Side-chain recognition in a minibinder for a bacterial DUF2249 protein

Target, a bacterial DUF2249 domain-containing protein: MEIQLDVSMLEPCEPLEQVLEAIGKLASGDYLRVFHRREPHLLYPMLEKCGFSWQCLDDSSGGYEIYIWKSGDVTAARDVAAATP

Starting binder, 63 residues: SPALRRFIARLRGAKTLEDMIEVLRQFLRAFGIGDDGDLSEEVRREFREFLDEFERVLAALNS

Predicted complex (target, then binder):
């Protein structure tokens, strides 16, 4: 299932904390779709060390969408691939 | 640094991934780390060291 998290309007320290809270509760078969106003370069090493995979897509208006799922979760990975161009 | 060592100790005492992630959130707040990626080299080095230990602790919990 897709879990949406919009952090695009939050103060700079809040988006990382919100994403971390969400991945700590992410169920097998689910993936996050995060809406962010900047590319969160610091997030990626955290995801790697926590055992998560991601794909970052920019949108045409300068924002970013980051898809995040548990590494090795075949169902989530397939659903992300179907949801992205 | 002494702050990093305190967070490492908290991390090693965590029993679940959720607890470990809470320590990481506290670390980010204490070091003023936000999503803008503008960190001093010293803060970036300490962040890297914390994350390396995070991975080691998580691997131990999963073994």
């Amino acid at each position: 299932m897709e879990i949406q998290l919009d952090v695009s309007m939050l103060e700079p320290c809040e988006p990382l904390e919100q994403v971390l809270e969400a991945i700590g509760k992410l169920a097998s078969g689910d993936y996050l779709r995060v809406f962010h106003r900047r590319e969160p370069h610091l997030l990626y090493p955290m995801l790697e060390k926590c055992g998560f995979s991601w794909q970052c897509l920019d949108d045409s208006s300068g924002g970013y969408e980051i898809y995040i799922w548990k590494s090795g979760d075949v169902t989530a990975a397939r659903d992300v691939a179907a949801a992205t161009p | 640094s002494p702050a990093l060592r305190r967070f490492i100790a908290r991390l090693r005492g965590a029993k679940t991934l959720e607890d470990m992630i809470e320590v990481l959130r506290q670390f980010l707040r204490a070091f003023g780390i936000g999503d803008d990626g503008d960190l001093s080299e010293e803060v970036r080095r300490e962040f890297r060291e914390f994350l390396d230990e995070f991975e080691r602790v998580l691997a131990a919990l999963n073994s």

The site spans two helical stretches of the target, one bearing Leu16, Glu17, Leu20 and Ile23, the other Leu42, Pro45, Met46, Lys49 and Cys50. The binder lays its second and third helices across this largely nonpolar surface, while the loop between them reaches the target's Pro12 and His36. All structures and binding changes described here are computed predictions, not experimental observations. Each trial makes one or more replacements in the working design, the best binder up to that point.

Trial 1. Leu17→Phe changes a residue of the binder's second helix that has no steady contact with the target. The replacement is predicted to be advantageous and enters the working design. Phe17 rests against the target's Gly24, Cys50 and Phe52. The broad ring probably spans a gap that leucine fills poorly, with the target's glycine allowing a close approach.

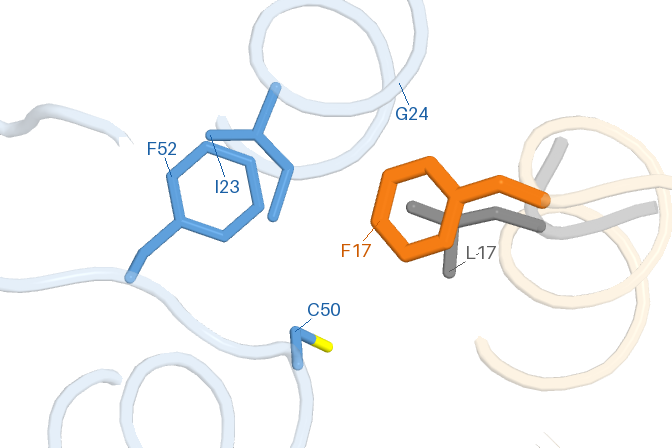
Leu17→Phe, with the old side chain in gray, the new one in orange, and target residues Ile23, Gly24, Cys50 and Phe52 in blue. Dashes in these pictures mark polar contacts in a single prediction; some don't hold up in repeat predictions, and the text doesn't count them.

Trial 2. Leu51→Asn alters a third-helix leucine that lies against the target's Pro45, Met46 and Lys49. The variant ranks far worse and is dropped. No reliable bound arrangement emerges, so its contacts cannot be described. A short polar amide is presumably a poor substitute for hydrocarbon on this patch.

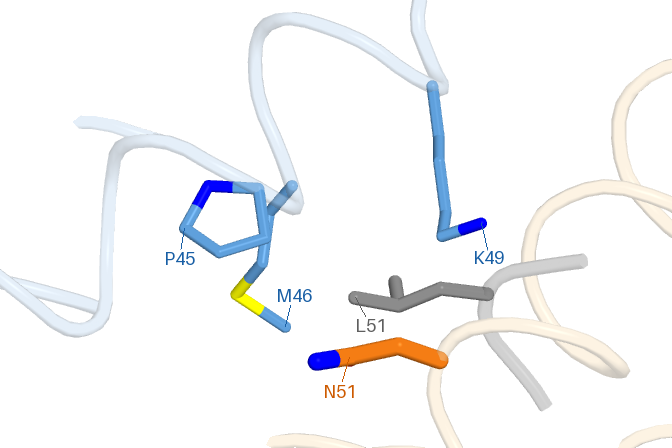
Leu51→Asn beside target Pro45, Met46 and Lys49.

Trial 3. Phe17→Val exchanges the ring touching the target's Gly24, Cys50 and Phe52 for a small branched group. This is predicted to be severely damaging, and Phe17 stays. The variant cannot be placed on the target with confidence. Valine is still hydrophobic, which suggests that size and shape also matter here.

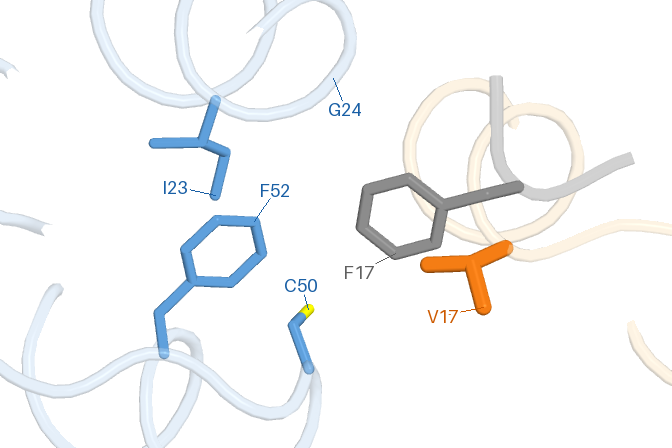
Phe17→Val with target Ile23, Gly24, Cys50 and Phe52.

Trial 4. Asp36→Val + Gly37→Asp + Phe47→Gln alters the loop and third helix. Asp36 grazes the target's Pro12 and Arg38, Gly37 grazes its Leu42, and Phe47 leans on its Met46. The combination ranks worse and is set aside. All three new residues make only faint contact. Binder Leu28 gains target Leu16, but binder Asp35 loses its packing against Pro15, Leu16 and His36. A reshaped loop or the missing ring could be responsible.

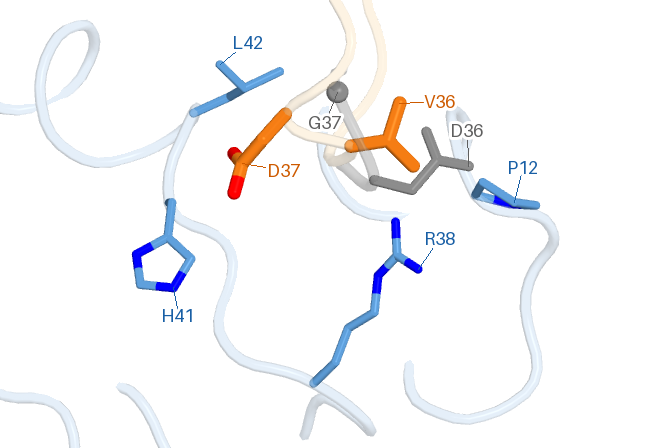
Asp36→Val + Gly37→Asp near target Pro12, Arg38, His41 and Leu42.

Trial 5. Asp35→Ile replaces a loop residue that sits against the target's Pro12, Pro15, Leu16 and His36, hydrogen-bonding to His36 and, backbone to backbone, to Pro12. The change is predicted to be damaging, so Asp35 remains. Isoleucine keeps much of the packing and the Pro12 bond, adds a backbone bond to target Leu42 and reaches Pro40, but forms no bond to His36. That polar interaction may be worth more than the added contacts.

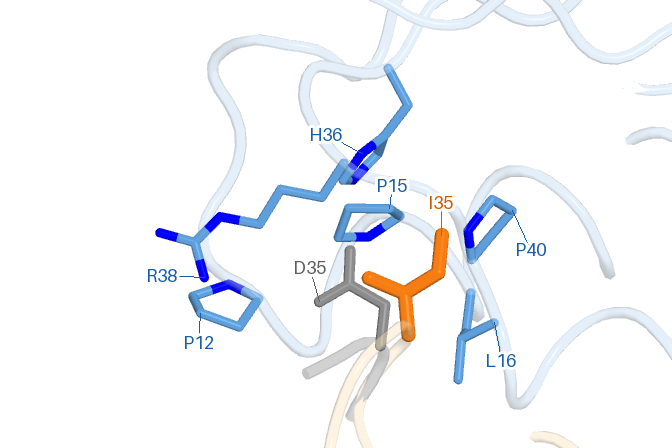
Asp35→Ile among target Pro12, Pro15, Leu16, His36 and Pro40.

Trial 6. Arg25→Ile removes a second-helix arginine that forms a salt bridge with the target's Glu17 and touches its Leu20. The variant ranks better and becomes the working design. Ile25 fits against both residues, and binder Arg29 now also lies against Glu17. A compact nonpolar group probably suits Leu20, while Arg29 can supply the countercharge for the glutamate.

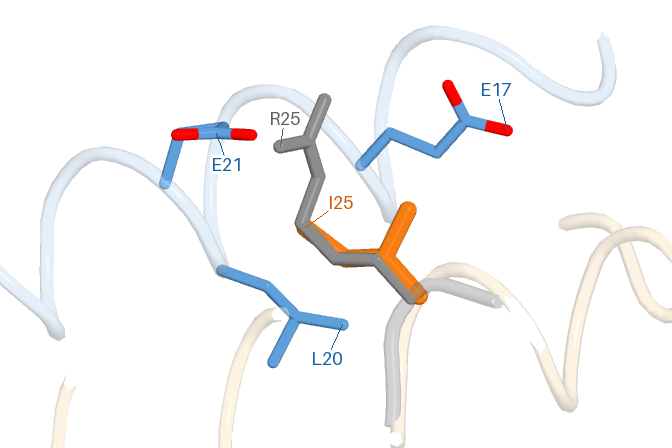
Arg25→Ile facing target Glu17, Leu20 and Glu21.

Trial 7. Pro2→Arg + Gly34→Thr + Val43→Thr changes two helical residues without steady target contact and a loop glycine that brushes the target's Pro12, Cys13, Leu16 and Leu42. Together they are predicted to be advantageous, and all three are carried forward. Thr34 settles against Pro12 and Cys13, although binder Asp35 loses its backbone bond to Pro12. Arg2 and Thr43 make no lasting contact. The new loop packing is a plausible cause, but its contribution is not isolated.

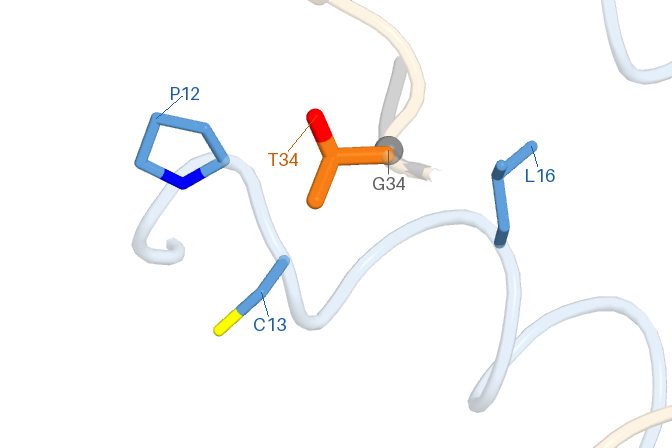
Gly34→Thr next to target Pro12, Cys13 and Leu16.

Trial 8. Thr16→Ser + Phe17→Leu + Phe47→Arg changes a noncontacting loop residue, the ring on the target's Gly24, Cys50 and Phe52, and the ring on its Met46. The result ranks far worse and is discarded. Ser16 stays off the interface, Leu17 retains only Phe52, and Arg47 skims target Leu42 and Met46. Among other gains and losses, binder Leu24 parts from Met46. Thinner nonpolar coverage is a likely cause, though the blame cannot be apportioned.

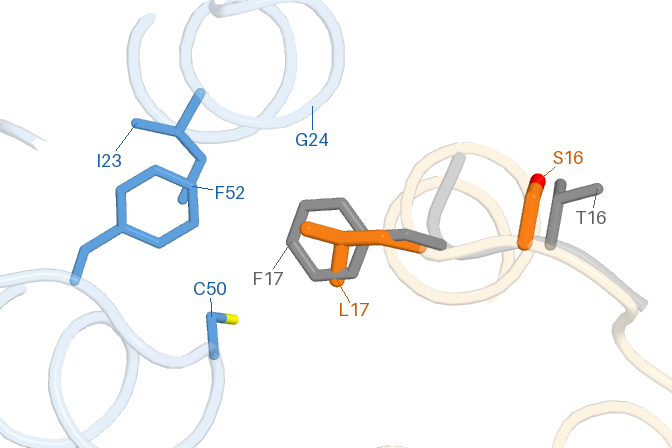
Thr16→Ser + Phe17→Leu with target Ile23, Gly24, Cys50 and Phe52.

Trial 9. Glu55→Gln neutralizes a third-helix residue that lies along the target's Lys49 and forms a salt bridge with it. The replacement is predicted to be tolerated, ranking about level, and the working design keeps Glu55. Glutamine preserves the packing and hydrogen-bonds to the lysine, which apparently compensates for the lost charge pair.

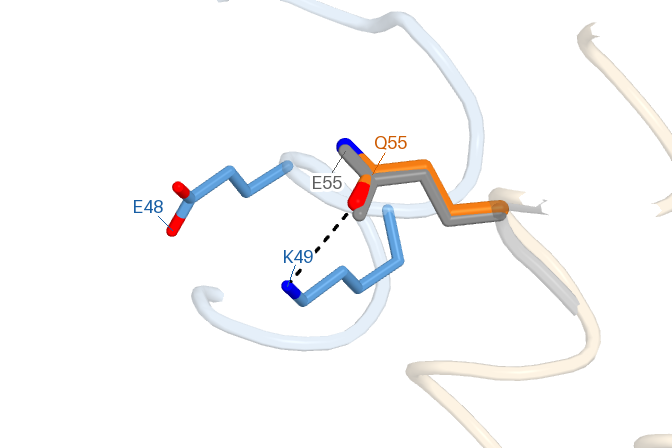
Glu55→Gln beside target Glu48 and Lys49.

Trial 10. Leu39→Asp puts a carboxylate where a loop leucine meets the target's Leu42. It ranks far worse, and Leu39 is retained. Aspartate hardly reaches Leu42, and binder Leu24 loses target Met46. The likely cost is the loss of a hydrophobic pairing, compounded by placing a charge beside nonpolar surface.

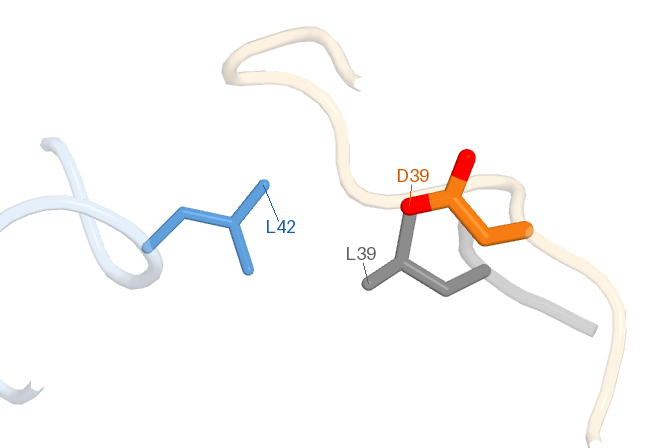
Leu39→Asp opposite target Leu42.

Trial 11. Phe17→Met + Ile21→Leu + Leu58→Glu alters the ring on the target's Gly24, Cys50 and Phe52, the isoleucine on its Leu20 and Ile23, and a third-helix leucine on its Cys50. The set is predicted to be strongly damaging and is not adopted. Met17 has no stable contact, while Leu21 and Glu58 only graze the target. This whole end of the interface seems to loosen, and any of the three could contribute.

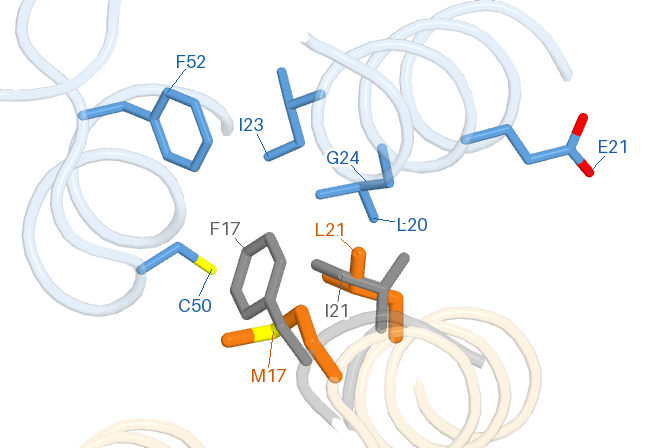
Phe17→Met + Ile21→Leu near target Leu20, Ile23, Gly24, Cys50 and Phe52.

Trial 12. Glu18→Arg reverses the charge of a second-helix residue in marginal contact with the target's Gly24 and Lys25. The ranking is essentially unchanged, and Glu18 stays. Arginine lies against both residues and hydrogen-bonds to the Gly24 backbone. The contacts do not explain why this brings no gain.

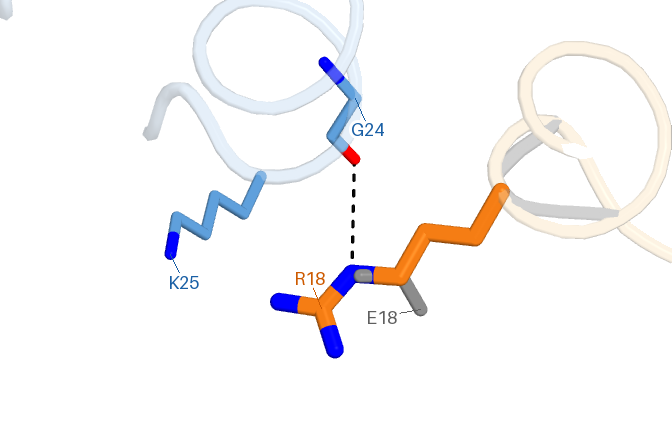
Glu18→Arg alongside target Gly24 and Lys25.

Trial 13. Leu51→Tyr introduces an aromatic ring where leucine meets the target's Pro45, Met46 and Lys49. The variant ranks far worse and is dropped. Tyrosine holds Met46 and Lys49 but misses Pro45, and binder Leu24 separates from Met46. Taken with the asparagine result, this suggests a position that needs both nonpolar character and moderate size.

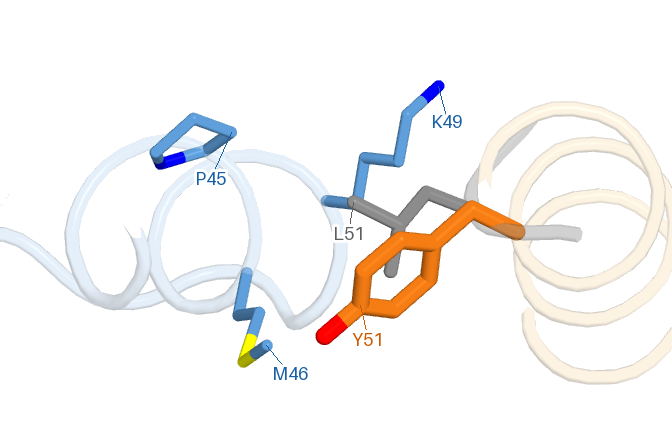
Leu51→Tyr with target Pro45, Met46 and Lys49.

Trial 14. Phe17→Thr puts a small hydroxyl-bearing residue in place of the ring on the target's Gly24, Cys50 and Phe52. It is predicted to be highly damaging, leaving the working design as it is. Threonine makes no persistent contact. Like the similarly shaped valine, it is probably too short to reach the patch.

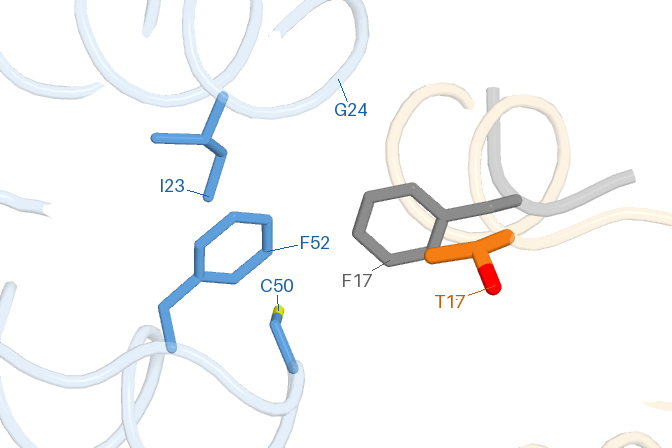
Phe17→Thr near target Ile23, Gly24, Cys50 and Phe52.

Trial 15. Asp52→Pro replaces a third-helix aspartate that forms a salt bridge with the target's Lys49. This ranks far worse, so Asp52 is kept. Proline has no steady contact, binder Leu51 loses Lys49, and binder Leu24 loses target Met46. Because proline lacks the backbone hydrogen that a helix uses for bonding, distortion may matter as much as the missing charge.

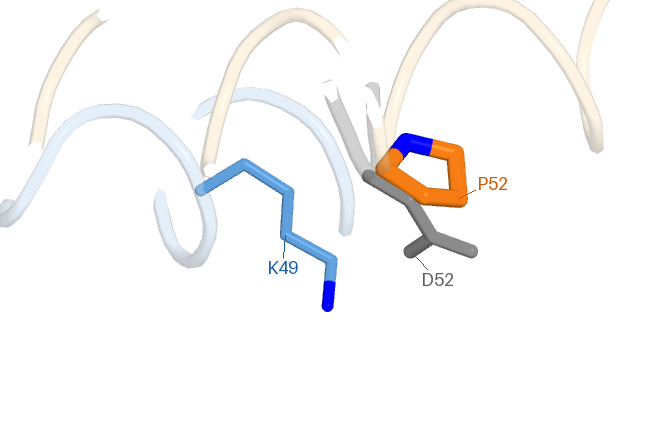
Asp52→Pro beside target Lys49.

Trial 16. Phe7→Tyr adds a hydroxyl to a first-helix residue with no regular target contact. The replacement is predicted to be tolerated, with about the same ranking, and is not carried forward. Tyr7 also lies outside the interface, which probably accounts for the lack of effect.

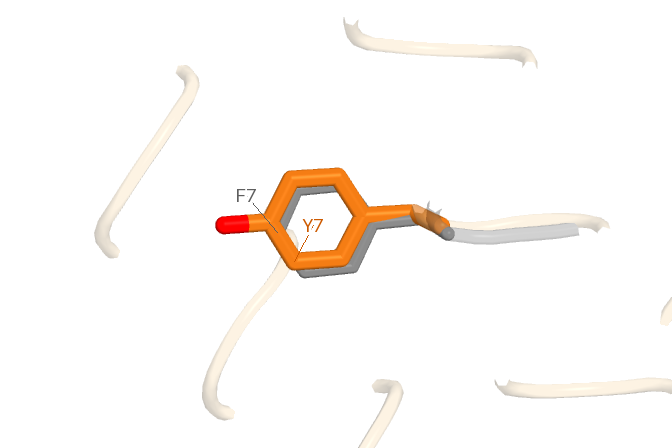
Phe7→Tyr, with no target residue near enough to be drawn.

The best design overall carries Pro2→Arg + Leu17→Phe + Arg25→Ile + Gly34→Thr + Val43→Thr. It ranks far better than the starting binder, and its interface is predicted with confidence.

Final binder: SRALRRFIARLRGAKTFEDMIEVLIQFLRAFGITDDGDLSEETRREFREFLDEFERVLAALNS

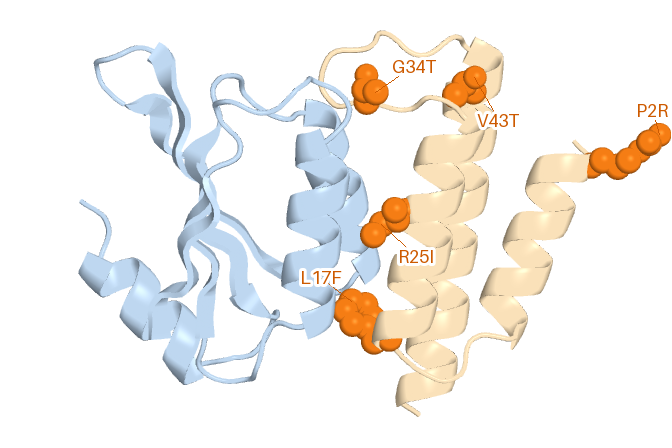
The final complex, with the target in pale blue, the binder in pale orange, and side chains that differ from the start as orange spheres.

For this target, the predictions favor a continuous nonpolar face. Binder Ile21, Leu24 and Ile25 cover the target's Leu20, with isoleucine preferred to arginine at position 25. Binder Leu24, Leu28, Phe47 and Leu51 surround the target's Met46, Leu39 meets its Leu42, and Phe54 and Leu58 meet its Cys50. Position 17 does best with phenylalanine, the only residue tried there that spans the target's Gly24, Cys50 and Phe52.

Around this face, the predictions favor matched polar partners. Binder Arg29 pairs with target Glu17, and binder Asp35 with target His36 and Arg38. Binder Asp52 and Glu55 engage target Lys49, though a neutral amide serves about as well at 55. Threonine at 34 adds packing against the target's Pro12 and Cys13, but its benefit alone is untested. The replacements to avoid, on the same computed evidence, are small residues at 17, a polar or bulky residue at 51, a carboxylate at 39, a nonpolar substitute for Asp35, and proline within the third helix.